User: What is the target, and where is its binding site?

Reply: It is HicA, a bacterial toxin. The site spans a helix and neighboring strands.

User: Here is the target: MGKKEKILEQARRNPQGLSFDDFESLLLLCRWELKRQRGSHRFWYSPNKYRISIQPMKDGKAKAYQVKQFLETYDRENG

And here is the starting antibody Fv: VH: EVQLVESGGGLVKPGGSLKLSCTASGFTFSSYDMSWVRQTPEKRLEWVAFIDDEDGETYYPDTVKGRFTISRDNAENTLYLQMSSLKSEDTAIYYCARTKSRTQDYWGLGTTLTVSS VL: DIQMTQSPSSLSASLGGRVTITCKASQDIRFFLAWYQHKPGKGPRLLIHYLDYLQPGIPSRFSGSGSGRDYSFSISNLEPEDVATYYCLQFRTGTSFGAGTKLELK

The two are predicted to dock like this:
Amino acid sequence: MGKKEKILEQARRNPQGLSFDDFESLLLLCRWELKRQRGSHRFWYSPNKYRISIQPMKDGKAKAYQVKQFLETYDRENG
Amino acid sequence: EVQLVESGGGLVKPGGSLKLSCTASGFTFSSYDMSWVRQTPEKRLEWVAFIDDEDGETYYPDTVKGRFTISRDNAENTLYLQMSSLKSEDTAIYYCARTKSRTQDYWGLGTTLTVSS
Amino acid sequence: DIQMTQSPSSLSASLGGRVTITCKASQDIRFFLAWYQHKPGKGPRLLIHYLDYLQPGIPSRFSGSGSGRDYSFSISNLEPEDVATYYCLQFRTGTSFGAGTKLELK
Repeated sequence: MGKKEKILEQARRNPQGLSFDDFESLLLLCRWELKRQRGSHRFWYSPNKYRISIQPMKDGKAKAYQVKQFLETYDRENG
Repeated sequence: EVQLVESGGGLVKPGGSLKLSCTASGFTFSSYDMSWVRQTPEKRLEWVAFIDDEDGETYYPDTVKGRFTISRDNAENTLYLQMSSLKSEDTAIYYCARTKSRTQDYWGLGTTLTVSS
Repeated sequence: DIQMTQSPSSLSASLGGRVTITCKASQDIRFFLAWYQHKPGKGPRLLIHYLDYLQPGIPSRFSGSGSGRDYSFSISNLEPEDVATYYCLQFRTGTSFGAGTKLELK
């Protein structure tokens, strides 16, 4: 099982436990594109150009609703 | 094919001004962020200006902020860099660069600015 | 701000040989690394994006690797056209270039 699949499984099972660094690694491994950073917000585009805006929580975790937003888009684009 | 052609470089005295131009072809210019990156005589690469494709917002490092202005004319597929209050440390080859995912995926051949007494 | 320490500043190698260039980041940059080739009289050329993703048209003898703060770029089977200066770029937070490595042939 590759690194992408391991992080993706973690994101599905426990999105609130995913670190922000692992979340951005997952985006990169899924071929999403970091286009812009404005303040703490980082704007990522899917391969089909759907945009999400993400930012870390103070403790370094990803925000669960942003992980879920990614998962919804990823599942829609990858079938 | 993607092409970026810079022009307007030259010899300028300290305190002077110069405007660089970059003509783009082979891609939809208005759909890309654009940057100016310079190479110093010491062969260091330094980002000096960035302009957003969406809002036209501009960003500069502290070393040039207030002295350099990036702008774009999407109708003419042209990028500009207006430079003023030039210093000897601004001597460099200036490259126009197309920007995607915060990296420069295509660069021009560069135009040389020399700031010397 | 993330500083990139690139080494060596120059190196000399034989045709057909292999060279390795390193970049160390001042903080973790996890896969957000690119490598550029620059020849005099030309613009820099993007070789590798996202740590190890080779750009279209770039020969497979170019490779990238690393993790955390420590990254490497290698050229195998050196050819005359590989004489150039090579730069790393981090793009995890802002963007910053390494100082460059000049490659010469013996």

How should I read the results?

Reply: Every structure and binding effect here is computed, not measured. Numbering is sequential along each chain. Each mutant is built on the current lead, the best design so far, and compared with it.

User: Does the VL F31W/F32P mutant bind less well than the start?

Reply: Yes, less well, by prediction. These CDR-L1 swaps enlarge one aromatic ring and replace its neighbor with proline. Neither design docks convincingly, so contacts cannot explain the drop.

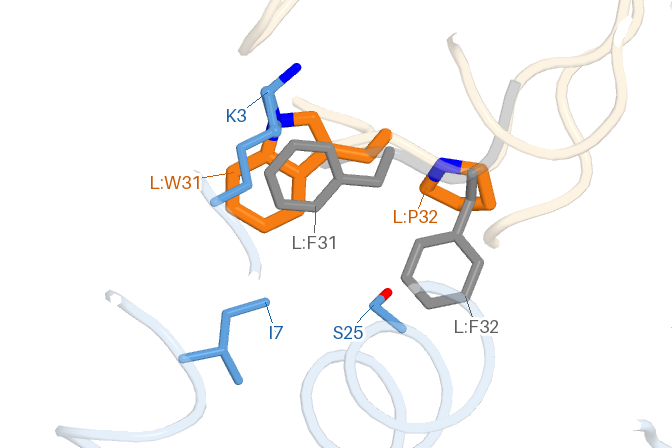
VL F31W/F32P near HicA K3, I7 and S25, with the old binder laid onto the new pose, old side chains gray, new ones orange and target residues blue. In every panel, a dashed line is a polar contact in that particular model; only those that persist from model to model count as bonds in the text.

User: Tell me whether VH D33R/VL R92W leaves binding better or worse.

Reply: Worse, in the model. CDR-H1 reverses a charge and CDR-L3 trades a positive charge for a bulky ring, but there is still no reliable placement to interpret.

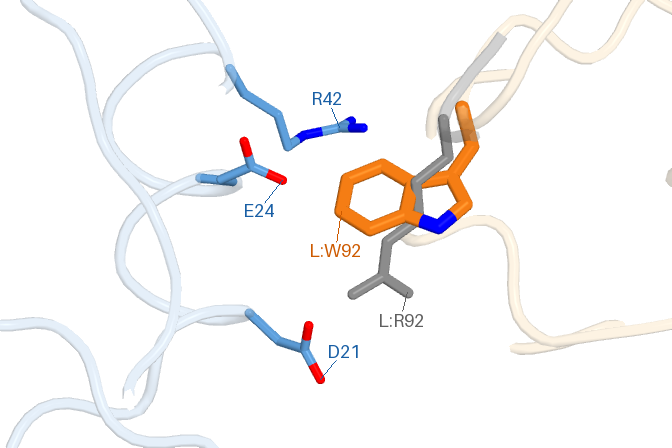
VL R92W with HicA D21, E24 and R42.

User: Is binding better after VL F32M/Y50F, or not?

Reply: No, it is predicted to be worse. CDR-L1 loses a ring and CDR-L2 a hydroxyl. The contacts remain uncertain, and the start stays the current lead.

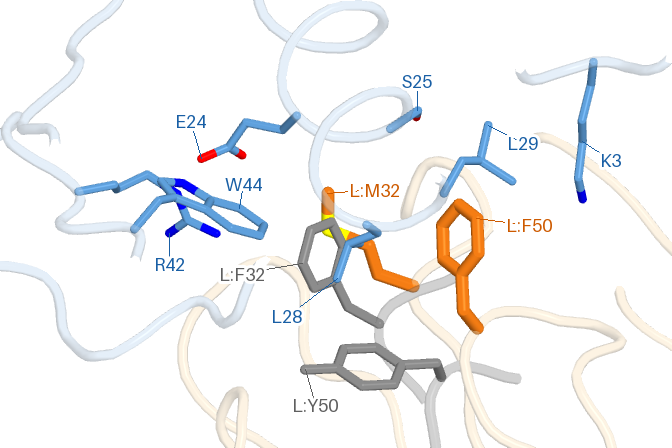
VL F32M/Y50F with HicA residues including E24, L28 and W44.

User: Does the VH E54D/VL Y53E mutant bind less well than the current lead?

Reply: No, it is predicted to bind better, and both swaps carry forward. A defined pose emerges. In CDR-H2, VH D54 forms a salt bridge with HicA R36 and a hydrogen bond to HicA Y45; in CDR-L2, VL E53 pairs with HicA R31. Acids plausibly suit these arginines, though neither swap can take sole credit.

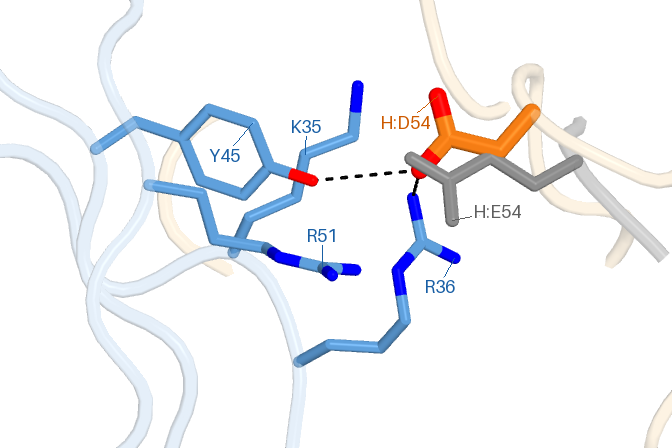
VH E54D with HicA K35, R36, Y45 and R51.

User: Tell me whether VH D33N/VL Y50F helps or hurts binding.

Reply: It hurts predicted binding badly. In the current lead, VH D33 pairs with HicA R36 and VL Y50 rests against HicA L28. Removing the charge and the hydroxyl leaves no dependable pose, and either loss could be responsible.

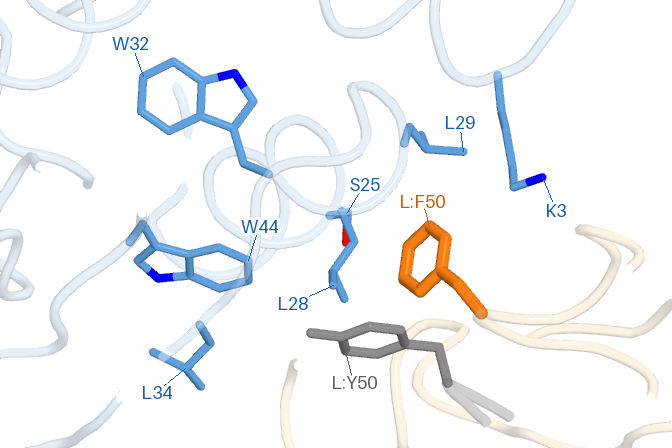
VL Y50F with HicA residues including L28, L29 and W32.

User: Is binding better after VH D55R?

Reply: Not better; it is predicted to be about unchanged, and the swap is dropped. A CDR-H2 salt bridge to HicA R38 becomes a close approach of positive charges. That should be unfavorable, so this bridge may be dispensable.

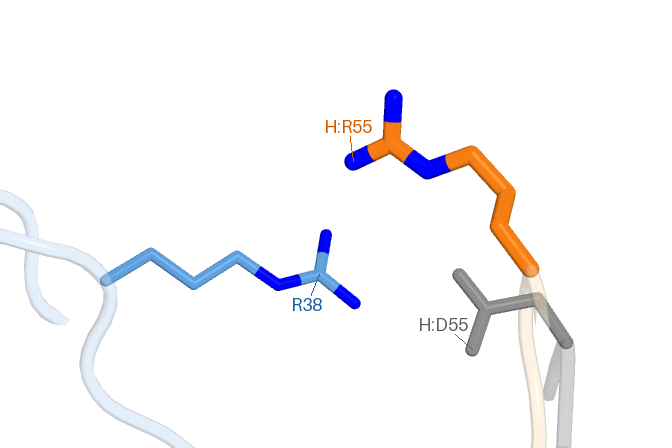
VH D55R beside HicA R38.

User: Does the VH E57D mutant bind less well?

Reply: No, about as well in the model. The shorter CDR-H2 acid keeps the salt bridge to HicA R38, suggesting that either length serves. The current lead stands.

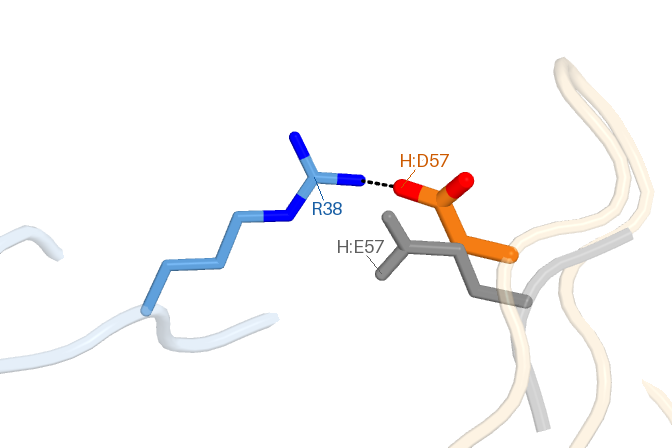
VH E57D beside HicA R38.

User: Tell me whether VL F31Y makes binding better or worse.

Reply: Worse, by prediction. VL F31 lies against E24, S25 and L28 on the HicA helix, and with tyrosine the docking becomes uncertain. The added hydroxyl may be awkward to accommodate there.

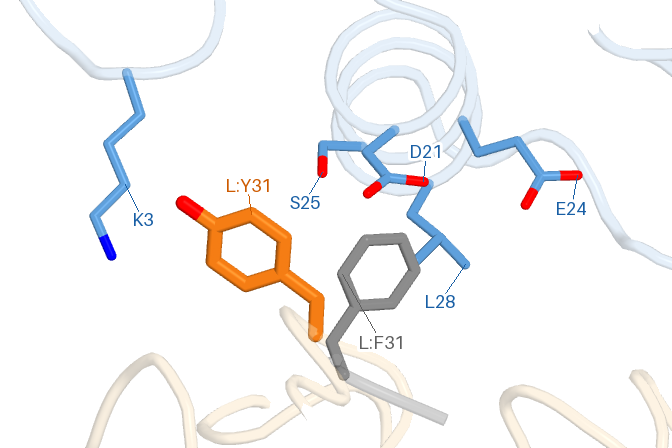
VL F31Y with HicA residues including E24, S25 and L28.

User: Is binding better after VL F32I, or not?

Reply: No, modeled binding is far worse. VL F32 nestles against HicA L34 and W44, while the mutant finds no convincing pose. Isoleucine is also hydrophobic, so the flat ring's shape probably matters.

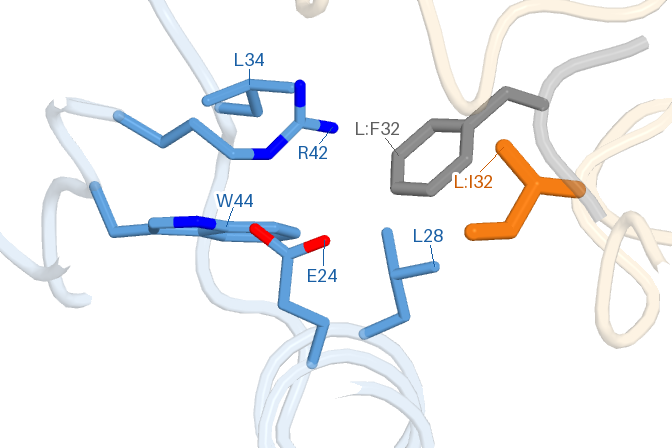
VL F32I with HicA residues including L34 and W44.

User: Does the VH D54E/R102K mutant bind less well?

Reply: No, it is expected to bind about equally, and neither swap is kept. VH E54 preserves the links to HicA R36 and Y45 and adds a salt bridge to HicA R51. In CDR-H3, VH K102 still touches HicA L34 and K35 and adds R36, but sits near the target's positive R42. Gain and repulsion may cancel.

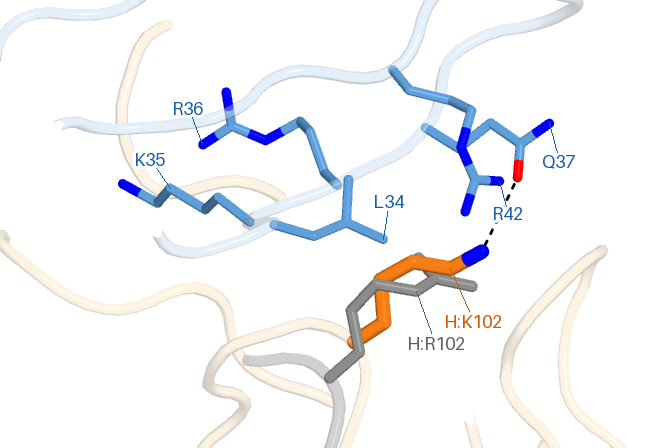
VH R102K with HicA L34 through Q37 and R42.

User: Tell me whether VH D33I/F50R leaves binding better or worse.

Reply: Better, by prediction, and this becomes the current lead. VH position 33 exchanges its salt bridge to HicA R36 for packing against HicA K35, whose long carbon chain can suit isoleucine. VH position 50, in CDR-H2, goes from grazing HicA R36 to grazing Q37. Elsewhere, VH D54 gains a bridge to HicA R38, and VH R102 nears the like-charged HicA R42. The swaps' contributions cannot be separated.

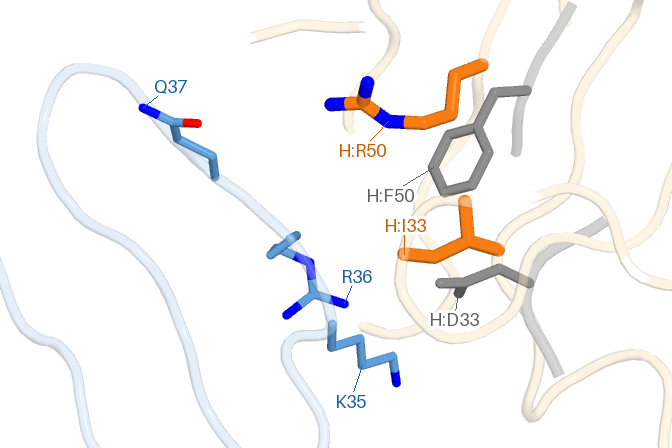
VH D33I/F50R with HicA K35, R36 and Q37.

User: Is binding better after VH D53Y?

Reply: No, it is predicted to be much worse. This CDR-H2 aspartate bridges HicA K35 and R36. A bulky, neutral ring cannot replace that charge pairing, which may explain why no reliable pose remains.

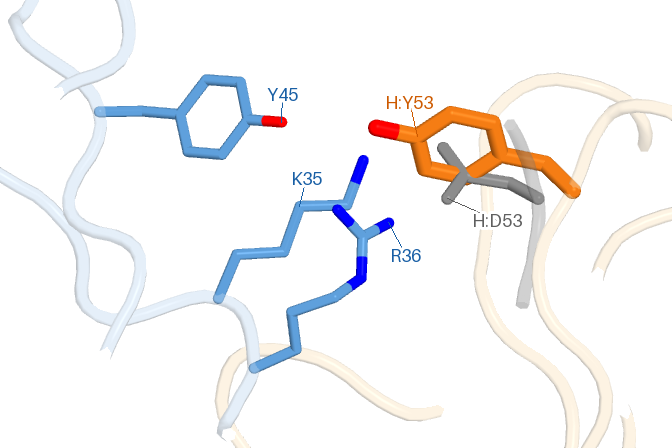
VH D53Y laid onto the earlier pose, with HicA K35, R36 and Y45.

User: Does the VH D55I/VL G94V mutant bind less well?

Reply: Yes, far less well in the model, with no trustworthy placement. Beforehand, VH D55 pairs with HicA R38, and VL G94 in CDR-L3 has no consistent target contact. Since VH position 55 tolerates arginine, the lost charge alone is an unlikely cause. A branched side chain might distort either loop.

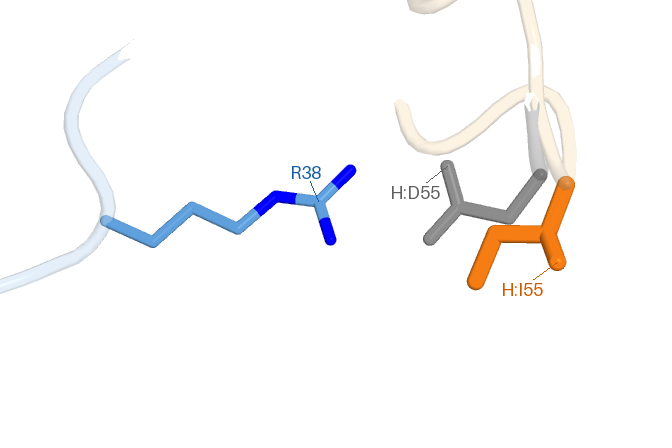
VH D55I laid onto the earlier pose, with HicA R38.

User: Tell me whether VL I29V helps or hurts binding.

Reply: It helps predicted binding greatly and joins the current lead. Neither side chain steadily touches HicA, so contacts do not explain the gain. The smaller residue might help CDR-L1 settle into a favorable shape.

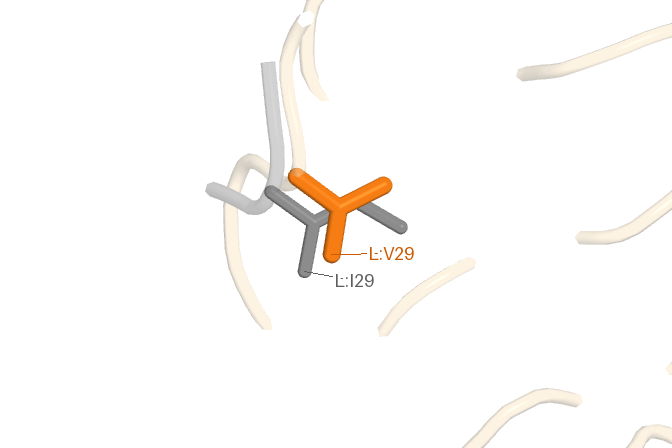
VL I29V, with no HicA residue close enough to draw.

User: Is binding better after VH R102L/VL F31Y, or not?

Reply: No, it is computed to be worse. VH L102 removes the like-charge approach to HicA R42 and touches HicA R36 as well as L34. VL Y31 hydrogen-bonds to HicA K3 and keeps the target's S25 and L28, but loses E24.

Other hydrogen bonds shift: VH S31 gains one to HicA K35, and VH R50 gains one to HicA Q37 while nearing the target's positive R38. VH S101 loses one to HicA E33, as does VL R30 to HicA D21. VL F31Y is suspect because it also does worse alone, but the leucine's effect is unresolved.

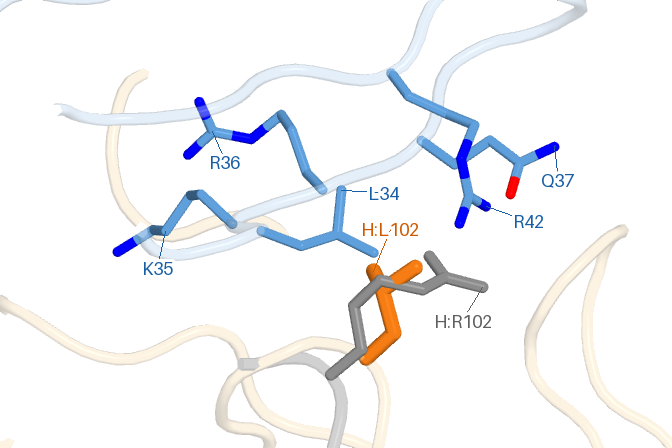
VH R102L with HicA L34 through Q37 and R42.

User: Does the VH D54Y mutant bind less well?

Reply: Yes, much less well, by prediction. VH D54 bridges HicA R36 and R38, and tyrosine leaves the docking uncertain. Glutamate is tolerated in an earlier double mutant, so charge seems more important than exact length.

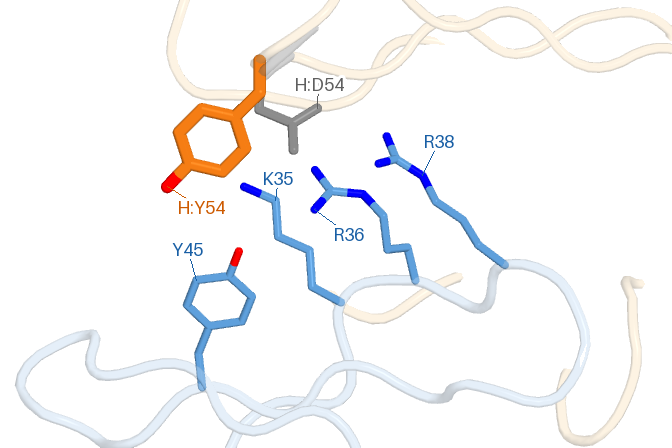
VH D54Y laid onto the earlier pose, with HicA K35, R36, R38 and Y45.

User: Tell me whether VH I33V leaves binding better or worse.

Reply: Worse, in the model. Isoleucine packs against HicA K35, whereas valine, one carbon smaller, only brushes it. The extra reach appears to matter.

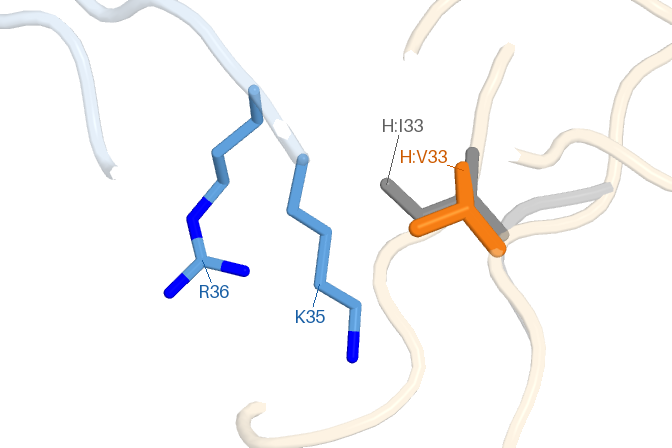
VH I33V with HicA K35 and R36.

User: Which design comes out best overall?

Reply: The one carrying VH D33I/F50R/E54D and VL I29V/Y53E. It is predicted to bind far better than the start, with a confidently modeled interface.

Its sequence is: VH: EVQLVESGGGLVKPGGSLKLSCTASGFTFSSYIMSWVRQTPEKRLEWVARIDDDDGETYYPDTVKGRFTISRDNAENTLYLQMSSLKSEDTAIYYCARTKSRTQDYWGLGTTLTVSS VL: DIQMTQSPSSLSASLGGRVTITCKASQDVRFFLAWYQHKPGKGPRLLIHYLDELQPGIPSRFSGSGSGRDYSFSISNLEPEDVATYYCLQFRTGTSFGAGTKLELK

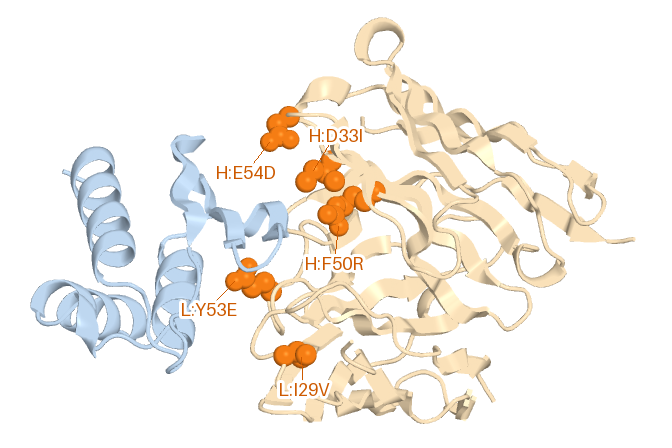
The whole final complex, with HicA pale blue, the binder pale orange and side chains that differ from the start as orange spheres.

User: What does this target want from a binder?

Reply: The predictions favor acids at VH positions 52 to 54, facing HicA K35, R36 and R38, with VH D55 and Y59 also engaging that last arginine. VL E53 complements HicA R31, while VL R30 and R92 supply positive charge for HicA D21. VH S101 hydrogen-bonds to HicA E33.

They also favor well-fitted nonpolar packing: VH I33 on HicA K35, VL F31 and Y50 around HicA L28, and VL F32 on HicA L34 and W44. Valine is preferred at VL position 29, even without steady contact.

They argue against tyrosine at VH position 53 or 54, shortening VH I33, adding a hydroxyl to VL F31, and giving up the ring of VL F32.